# An antibody against the helical face of a Vibrionaceae DNA repair protein

The surface this antibody Fv covered, on a DNA repair protein from Vibrionaceae, was made of helices and the loops beside them. The heavy chain (VH) lay over a stretch near the start of the target sequence, where acidic, polar and hydrophobic side chains mingled. The light chain (VL) mostly faced a stretch near the far end.

Target sequence: MSEDKTLYSGFEPQMTLDDLMNSQCTLPLSDPDYLSPTPEQIKWLRVYLGLSQAKLGYFLGKTVSPKGCSIVRKWETASDKKEHREIDANAWRRMLYAANLASPEDDIKQVR

Starting Fv: VH: QITLKESGPTLVKPTQTLTLTCTVSGFSVTNYGVHWIRQPPGKALEWLGVIWWDDDKDYNAAFMSRLTITKDNSKNQVVLTMNNMDPVDTATYYCARSYIRGNLFAYWGQGTLVTVSS VL: DIQMTQSPSSLSASVGDRVTITCKASQDIYKKLAWYQQKPGKAPKLLIMNASNRLTGVPDRFSGSGYGTDFTFTISSLQPEDIATYFCQQYYSTPFTFGQGTKLEIK

The predicted pose of the binder on its target:
């Protein structure tokens, strides 16, 4: 934290596909080292899919109002904020399937 | 920054044992598997094997009888040992890392050419 | 072992041309196919994973498609810096195997 790369406003690092693919949130749910995605990872994957928060809500079968999808907004709220909610693992896995970054076949093989 | 670097002899005589070391930085070999892949001059890449983060190993059956992959977690190094070298084993040898527990080679060393000749 | 048959083995094209390279697996590998670029004296560089997912920093002119056994790699408008050898790789099962490569040259 004390050596924040954003000290120079033009050098804010942006998350990449490589960063996501190195993260424990891409492990199968059966893997004991699986970790839920961060709000930044969820937002990144939603944008990668080309979906608004409302469209992601529709895709995942969540309640969507004229103001958007509140549960998706809460998933993408910083984890130190009161409104933050952790994404359910199956919703996250479904996003990975839609992005072609995970497959049901591999998940079945993991558990045999 | 993730880096891998192969080191070891560049000339080996037939029947001798090749030992190559892959020194990695930017990640721990206790968290990621490291693969060995070689490329004979002008030919396709050949996957040799992997040592996983938990020391489990997979070898290509074609090389299995003379191939050993080990690692030293404290030095962040992976070692390839290949017995009974032959001129057909002349190749550039690479170590590589996949994404987390994957089999897709995202990060490669620069490679080292090993020549096997009398 | 899963054989990867790549074609053509070499290809000559002009700047601005659309280039297509194919890769055929000897059995179903689903989407477990990658494409690499290799320049002389350098290690391969991963361009595309899961048949179609372009890695960060890979120009939009590179694309991949396919499922099962038949896969295609396309450069939509060839640039001079694209001179290289291109390889496919299956990572469905061990031993992981590579196509023999397509050497791409500018006319």
């Amino acid at each position: 934290m004390s050596e924040d790369k954003t000290l120079y406003s033009g050098f804010e690092p942006q998350m990449t596909l490589d960063d996501l693919m190195n993260s424990q949130c891409t492990l199968p749910l059966s893997d004991p080292d699986y970790l839920s995605p961060t709000p930044e990872q969820i937002k990144w994957l939603r944008v990668y899919l080309g979906l608004s928060q409302a469209k992601l809500g529709y895709f995942l079968g969540k309640t969507v109002s004229p103001k958007g999808c509140s549960i998706v907004r809460k998933w993408e709220t910083a984890s130190d904020k009161k409104e933050h909610r952790e994404i359910d693992a199956n919703a996250w896995r479904r996003m990975l399937y839609a992005a072609n970054l995970a497959s049901p076949e591999d998940d079945i093989k993991q558990v045999r | 920054q993730i880096t891998l670097k192969e080191s070891g002899p560049t000339l080996v005589k037939p029947t001798q044992t090749l030992t190559l070391t892959c020194t990695v930085s930017g990640f721990s070999v206790t968290n990621y598997g490291v693969h060995w892949i070689r490329q004979p001059p002008g030919k396709a890449l050949e996957w040799l094997g992997v040592i996983w983060w938990d020391d489990d190993k997979d070898y290509n059956a074609a090389f299995m009888s003379r191939l050993t992959i080990t690692k030293d977690n404290s030095k962040n190094q992976v070692v390839l040992t290949m017995n009974n070298m032959d001129p057909v084993d002349t190749a550039t040898y690479y170590c590589a890392r996949s994404y987390i527990r994957g089999n897709l080679f995202a990060y490669w060393g620069q490679g080292t050419l090993v020549t096997v000749s009398s | 072992d899963i054989q990867m048959t790549q074609s053509p083995s070499s290809l000559s094209a002009s700047v601005g041309d659309r280039v297509t390279i194919t890769c055929k697996a000897s059995q179903d590998i689903y989407k477990k196919l990658a494409w690499y670029q290799q320049k002389p004296g350098k290690a391969p560089k991963l361009l595309i994973m899961n048949a179609s997912n372009r890695l960060t920093g890979v120009p939009d002119r590179f694309s991949g498609s396919g499922y099962g056994t038949d896969f295609t790699f396309t450069i939509s408008s060839l640039q001079p810096e694209d001179i290289a050898t291109y390889f496919c790789q299956q990572y469905y099962s061990t031993p992981f195997t590579f196509g023999q490569g397509t050497k791409l040259e500018i006319k």

All structures and binding outcomes here were computed, and none was measured. Each mutant was compared with the baseline, the best design up to that point. Residues are numbered sequentially along each chain.

## CDR-H3 and the VL loops

With VH Tyr99 to Ile and VL Asn50 to Asp introduced, predicted affinity fell sharply. Tyr99, in CDR-H3, had hydrogen-bonded to target Asp18 and rested against Asp18 and Met21, while Asn50, in CDR-L2, had bonded to target Asn100. Isoleucine has neither ring nor hydroxyl, and aspartate adds a charge, but the mutant could not be placed reliably enough to show what either did.

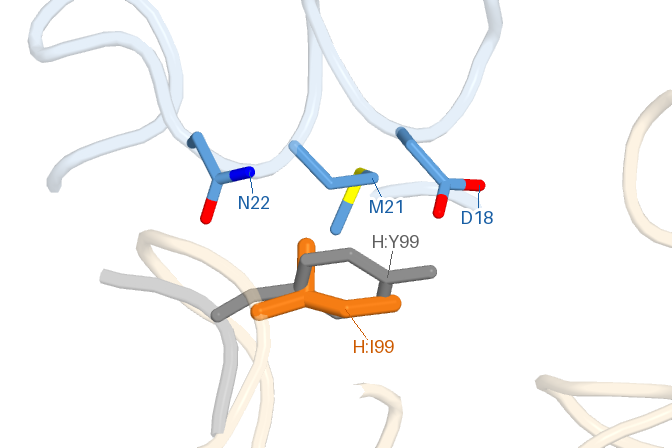
VH Tyr99 to Ile, overlaid on the baseline pose, with the old side chain gray, the new one orange, and target Asp18, Met21 and Asn22 blue. Throughout, dashed lines are the polar contacts of just the one model drawn; the text follows the consensus of the predictions, so the two can differ.

VH Ile100 to Ala with VL Tyr30 to Ser was predicted to leave the antibody binding far less tightly. Ile100, in CDR-H3, had nestled against target Asn22, Ser23, Gln24 and Leu27, whereas Tyr30, in CDR-L1, had only grazed target Glu105. No dependable complex emerged, and lost isoleucine packing seemed the likelier cause.

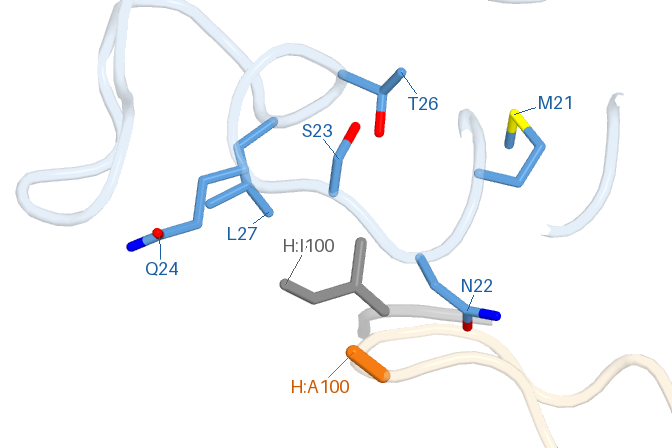
VH Ile100 to Ala beside target Asn22, Ser23, Gln24 and Leu27.

The Fv was next modified through VH Tyr32 to Phe and VL Asn53 to Thr, and its computed affinity rose. In CDR-H1, removing the hydroxyl exchanged a hydrogen bond to the backbone of target Asn22 for packing against that residue. In CDR-L2, threonine kept the bond to target Asn100 but gave up those to Tyr48 and the Ala99 backbone.

Nearby, VL Ser52 gained a bond to target Asn100, VL Lys32 settled against target Asp106, and VL Met49 traded target Leu17 for Leu101. A closer fit may have outweighed the lost bonds, though neither substitution could be credited alone. Both entered the baseline.

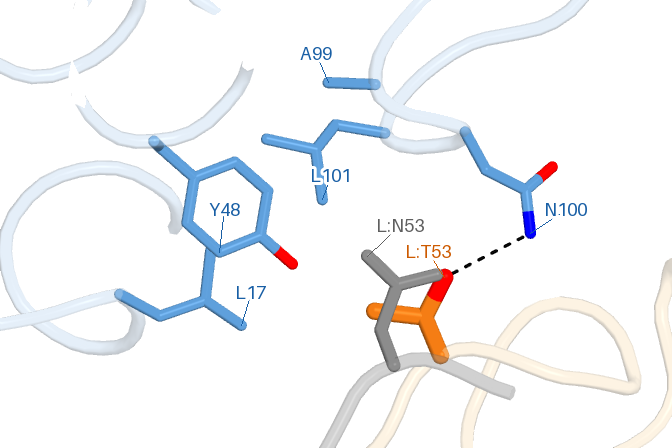
VL Asn53 to Thr beside target Tyr48, Ala99 and Asn100.

Modelled binding with VH Tyr99 to Ile and VL Thr53 to Asn worsened greatly, leaving no trustworthy pose. The VL substitution restored a residue that had already bonded to target Asn100 in the starting design, so suspicion fell mainly on losing the tyrosine over target Asp18 and Met21.

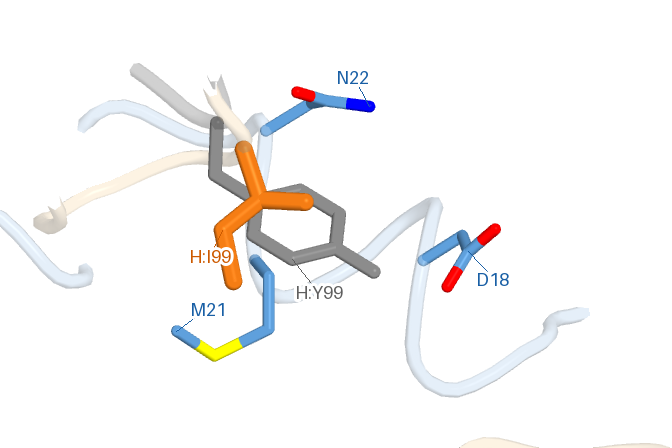
VH Tyr99 to Ile, laid onto the baseline pose near target Asp18, Met21 and Asn22.

With VL Tyr92 to Asp introduced in CDR-L3, predicted affinity held about steady. A backbone hydrogen bond to target Lys109 gave way to a salt bridge, but the new carboxylate also sat near target Asp106, so attraction and repulsion may have cancelled. VL Thr53 gained a bond to the target's Asn100 backbone, and VL Met49 lost touch with target Leu101. The substitution was not kept.

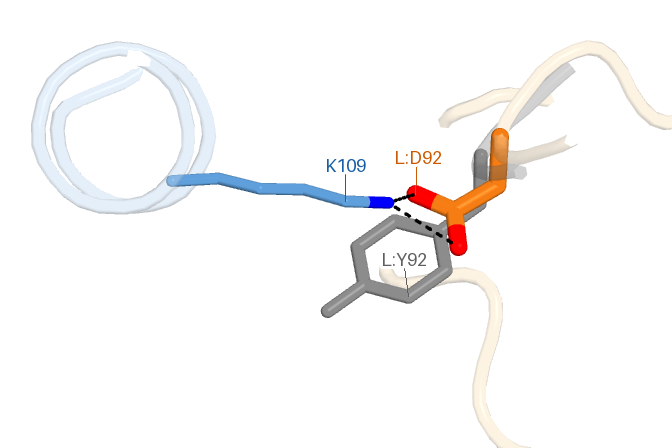
VL Tyr92 to Asp beside target Lys109.

## Around target Asp18, Met21 and Asn22

VH Tyr99 to Arg was expected to leave the Fv binding much less tightly. Arginine might look like a natural partner for target Asp18, but no convincing complex formed. A flexible, charged chain was probably a poor replacement for a ring that both covered target Met21 and held a hydroxyl toward Asp18.

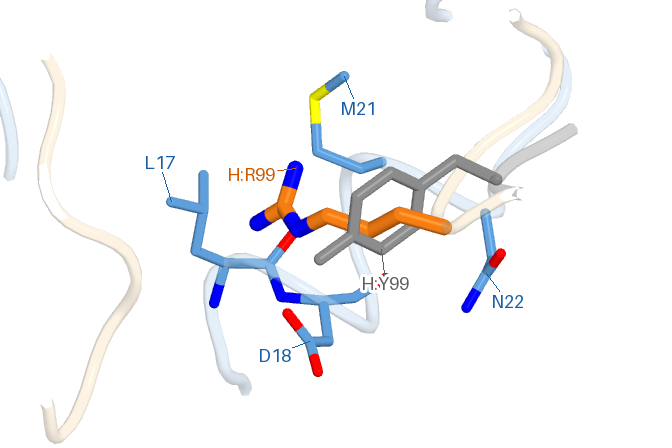
VH Tyr99 to Arg, superimposed on the baseline pose by target Asp18 and Met21.

When the antibody was altered through VL Met49 to Thr and VL Ser93 to Thr, its computed affinity dropped steeply. Met49, a framework residue, had lain against target Met21 and Leu101, while Ser93, in CDR-L3, had scarcely reached target Lys109. The mutant's placement was uncertain, but threonine was plausibly too short and polar to fill methionine's hydrophobic spot.

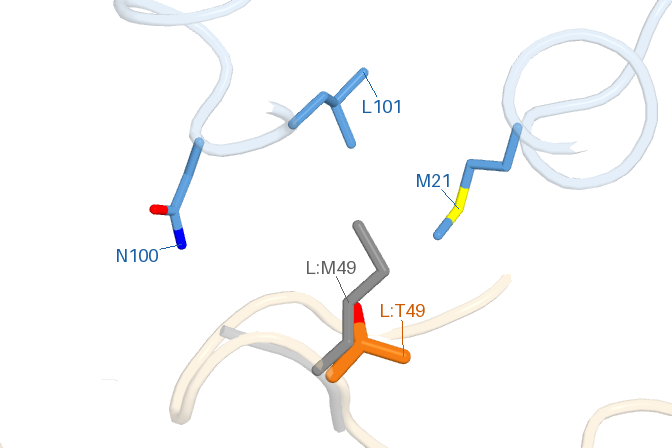
VL Met49 to Thr beside target Met21, Asn100 and Leu101.

Predicted binding with VH Ile100 to Ala alone was far worse, with no well-defined pose. This substitution therefore needed no help from VL to do its damage. Alanine's methyl group presumably could not span the surface from target Asn22 to Leu27 that the branched isoleucine had covered.

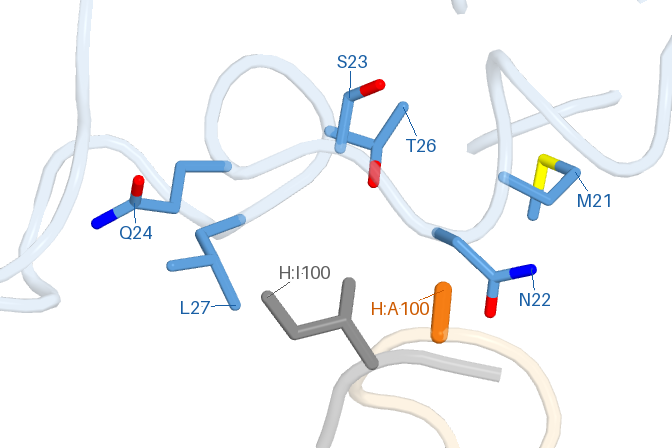
VH Ile100 to Ala, overlaid on the baseline pose by target Asn22, Ser23, Gln24 and Leu27.

With VL Met49 to Asn and VL Leu55 to Asp introduced, modelled affinity fell heavily. The first put a polar amide where methionine had met target Met21 and Leu101. The second put an acid in CDR-L2, where leucine had brushed target Leu17 and Asp18. Lost hydrophobic contact and repulsion from Asp18 were both plausible, though there was no reliable structure to check.

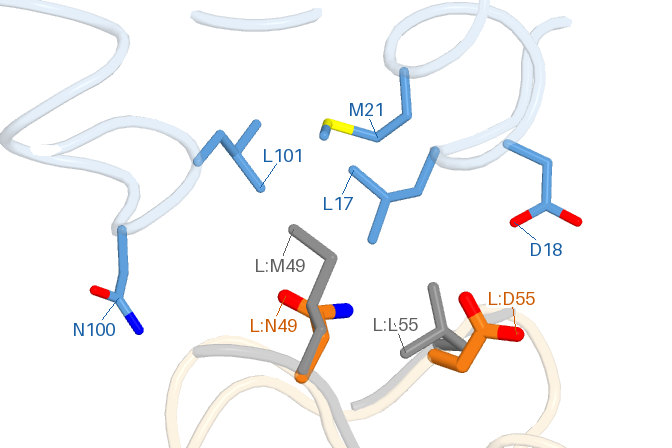
VL Met49 to Asn and Leu55 to Asp, laid onto the baseline pose near target Leu17, Asp18, Met21 and Leu101.

VH Tyr99 to Glu with VL Tyr30 to Asn was predicted to loosen binding greatly. In the baseline, these rings had leaned on the target, Tyr99 on Asp18 and Met21, and Tyr30 on Glu105. The mutant, which found no settled position, lacked both and may also have suffered from a negative charge beside Asp18.

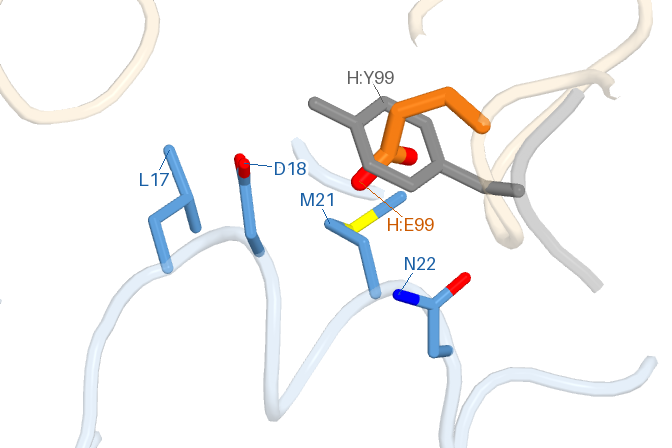
VH Tyr99 to Glu, superimposed on the baseline pose by target Asp18 and Met21.

The binder was changed through VH Tyr99 to Gly, and its expected affinity plunged. Glycine left no side chain to bond with target Asp18 or cover Met21, and it may also have made CDR-H3 floppier. No credible binding arrangement remained.

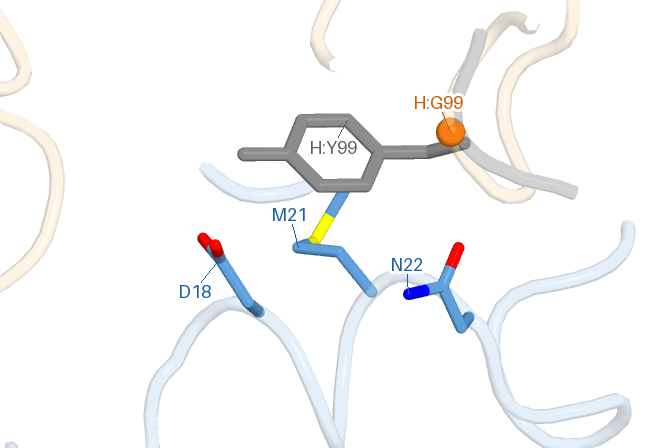
VH Tyr99 to Gly, overlaid on the baseline pose near target Asp18, Met21 and Asn22.

Computed binding with VH Tyr99 to His and VH Tyr107 to Asn worsened severely. These CDR-H3 tyrosines had hydrogen-bonded to target Asp18 and Asn22, respectively. Both replacements can form hydrogen bonds but may have been too short to reach, an idea the uncertain pose could not confirm.

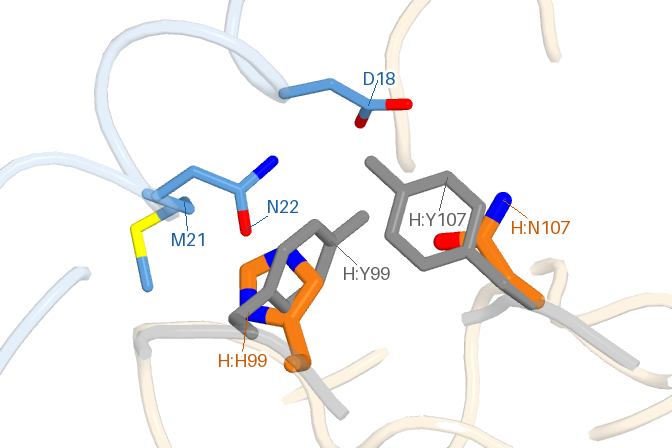
VH Tyr99 to His and Tyr107 to Asn, laid onto the baseline pose by target Asp18, Met21 and Asn22.

## The target loops at Leu27 and Asn100

With VH Ile100 to Ala and VL Lys31 to Asp introduced, predicted affinity fell a long way, and the complex became ill defined. Lys31, in CDR-L1, had touched and hydrogen-bonded to target Asn100. Because trimming VH Ile100 was already so costly alone, this mutant said little about the aspartate.

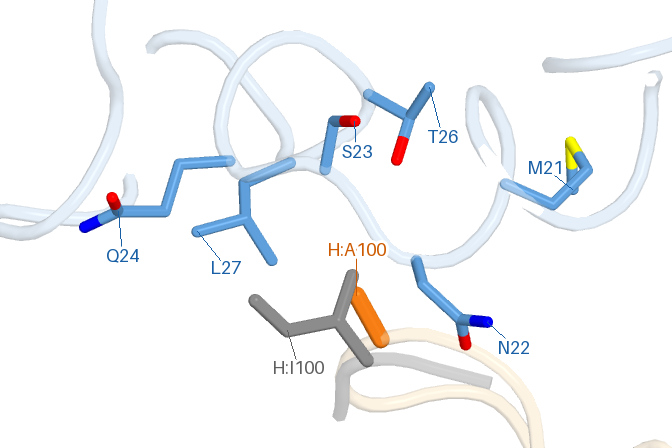
VH Ile100 to Ala near target Asn22, Gln24 and Leu27.

VH Arg101 to Trp with VL Thr56 to Leu left the Fv binding far less tightly in the prediction. Arg101, in CDR-H3, had lain along target Leu27 and formed salt bridges with Asp31 and Asp33, while Thr56, in CDR-L2, had rested on target Thr16. A bulky, neutral tryptophan cannot pair with those charges, which probably contributed, but it was not tested alone and no firm pose emerged.

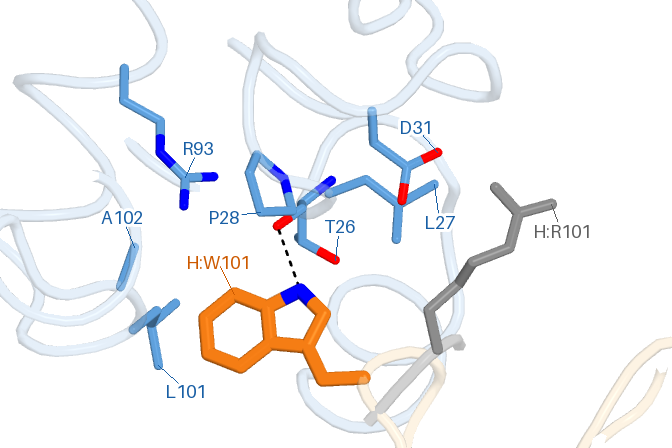
VH Arg101 to Trp beside target Leu27, Pro28 and Asp31.

Modified through VH Tyr99 to Ser and VL Asn50 to Asp, the antibody lost much of its computed affinity and could not be positioned with confidence. Serine kept a hydroxyl, but likely lacked the reach for target Asp18 and the bulk for Met21. Any effect of aspartate on the bonds to target Asn100 could not be separated from that loss.

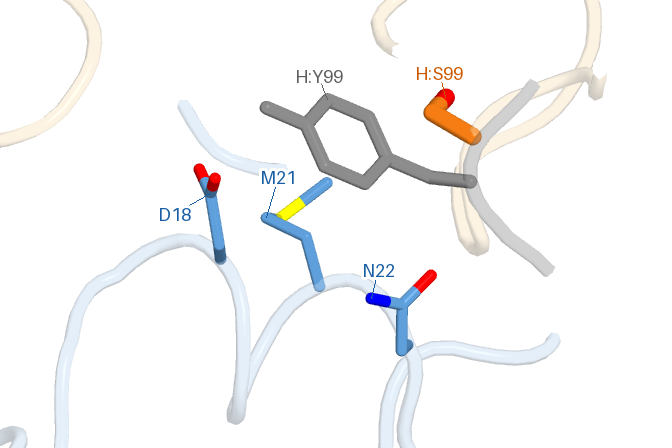
VH Tyr99 to Ser, superimposed on the baseline pose near target Asp18, Met21 and Asn22.

## From target Asn100 to Lys109

Predicted binding with VH Trp52 to Glu and VL Lys31 to Asn improved greatly. VH position 52, in CDR-H2, made no lasting target contact before or after. At VL position 31, the shorter, neutral asparagine kept the hydrogen bond to target Asn100 without lysine's packing.

VL Lys32 gained a bond to target Ser103 and VL Thr53 one to the target's Asn100 backbone, while VL Met49 slipped off target Leu101. A better polar fit may have helped, but these shifts did not fully explain so large a gain or show which substitution caused it. Both were carried forward.

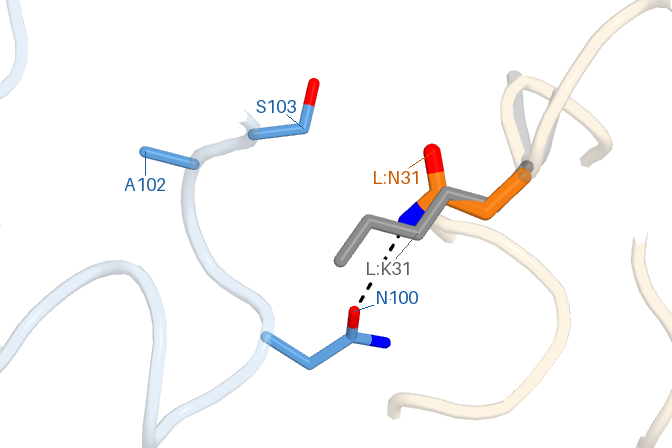
VL Lys31 to Asn beside target Asn100, Ala102 and Ser103.

With VH Tyr107 to Phe and VL Thr53 to Ser introduced, modelled affinity fell sharply. Phenylalanine lacked the hydroxyl that had bonded to target Asn22. Serine lacked a methyl group that may have steadied threonine's bonds to target Asn100. Either small deletion could have mattered, and no dependable structure distinguished them.

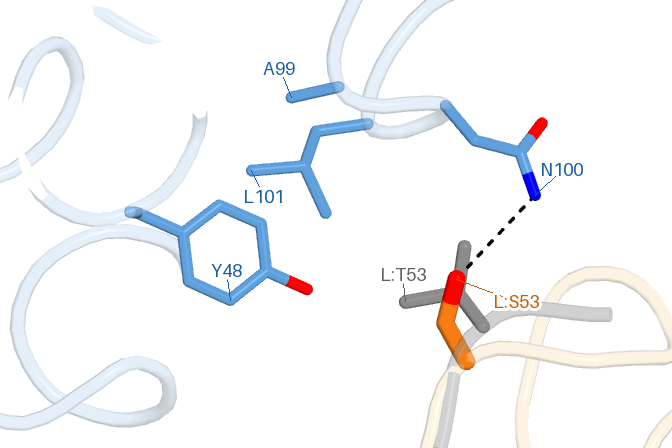
VL Thr53 to Ser near target Tyr48, Ala99 and Asn100.

VL Lys32 to Tyr was predicted to leave the antibody binding more tightly. This CDR-L1 lysine had formed a salt bridge with target Asp106 and a hydrogen bond with Ser103. Tyrosine instead bonded to the side chain and backbone of Asp106 and lay against target Glu105 and Lys109. Long charged side chains have nonpolar stems, and covering them with a ring probably helped repay the lost salt bridge. The substitution joined the baseline.

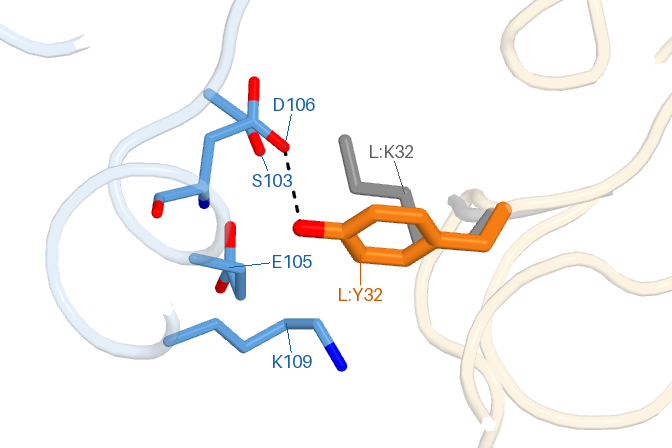
VL Lys32 to Tyr beside target Ser103, Glu105, Asp106 and Lys109.

## The whole interface

The best design combined VH Tyr32 to Phe and Trp52 to Glu with VL Lys31 to Asn, Lys32 to Tyr and Asn53 to Thr. Its interface was modelled with confidence, and its predicted binding was far better than that of the starting Fv.

Final Fv: VH: QITLKESGPTLVKPTQTLTLTCTVSGFSVTNFGVHWIRQPPGKALEWLGVIEWDDDKDYNAAFMSRLTITKDNSKNQVVLTMNNMDPVDTATYYCARSYIRGNLFAYWGQGTLVTVSS VL: DIQMTQSPSSLSASVGDRVTITCKASQDIYNYLAWYQQKPGKAPKLLIMNASTRLTGVPDRFSGSGYGTDFTFTISSLQPEDIATYFCQQYYSTPFTFGQGTKLEIK

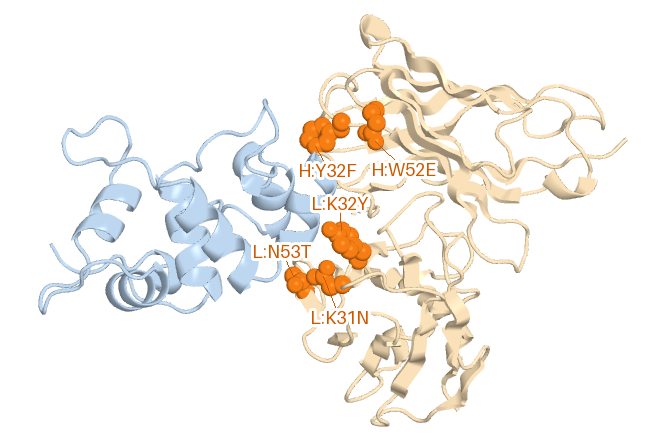
The final complex, with the target pale blue, the Fv pale orange and side chains that differ from the start as orange spheres.

The predictions favored a CDR-H3 with tyrosine at VH 99 to meet target Asp18 and Met21, a bulky aliphatic side chain at VH 100 and, less certainly, arginine at VH 101 for target Asp31 and Asp33. Around target Asn22, the best design kept hydrogen bonds from VH Arg97 and Tyr107 and packing from VH Phe32.

In VL, they favored hydrophobic Met49 against target Met21, and small, neutral hydrogen-bonding residues (Asn31, Asn50, Ser52 and Thr53) around target Asn100. They also preferred tyrosine to lysine at VL 32, the only gain traced to a single substitution.

They argued against replacing VH Tyr99 or shrinking VH Ile100 and, from paired substitutions only, against short polar residues at VL 49 or losing VH Tyr107. Matching a nearby charge was not enough at VH 99 or VL 92. Much of this surface, as modelled, preferred side chains that could pack and hydrogen-bond at once.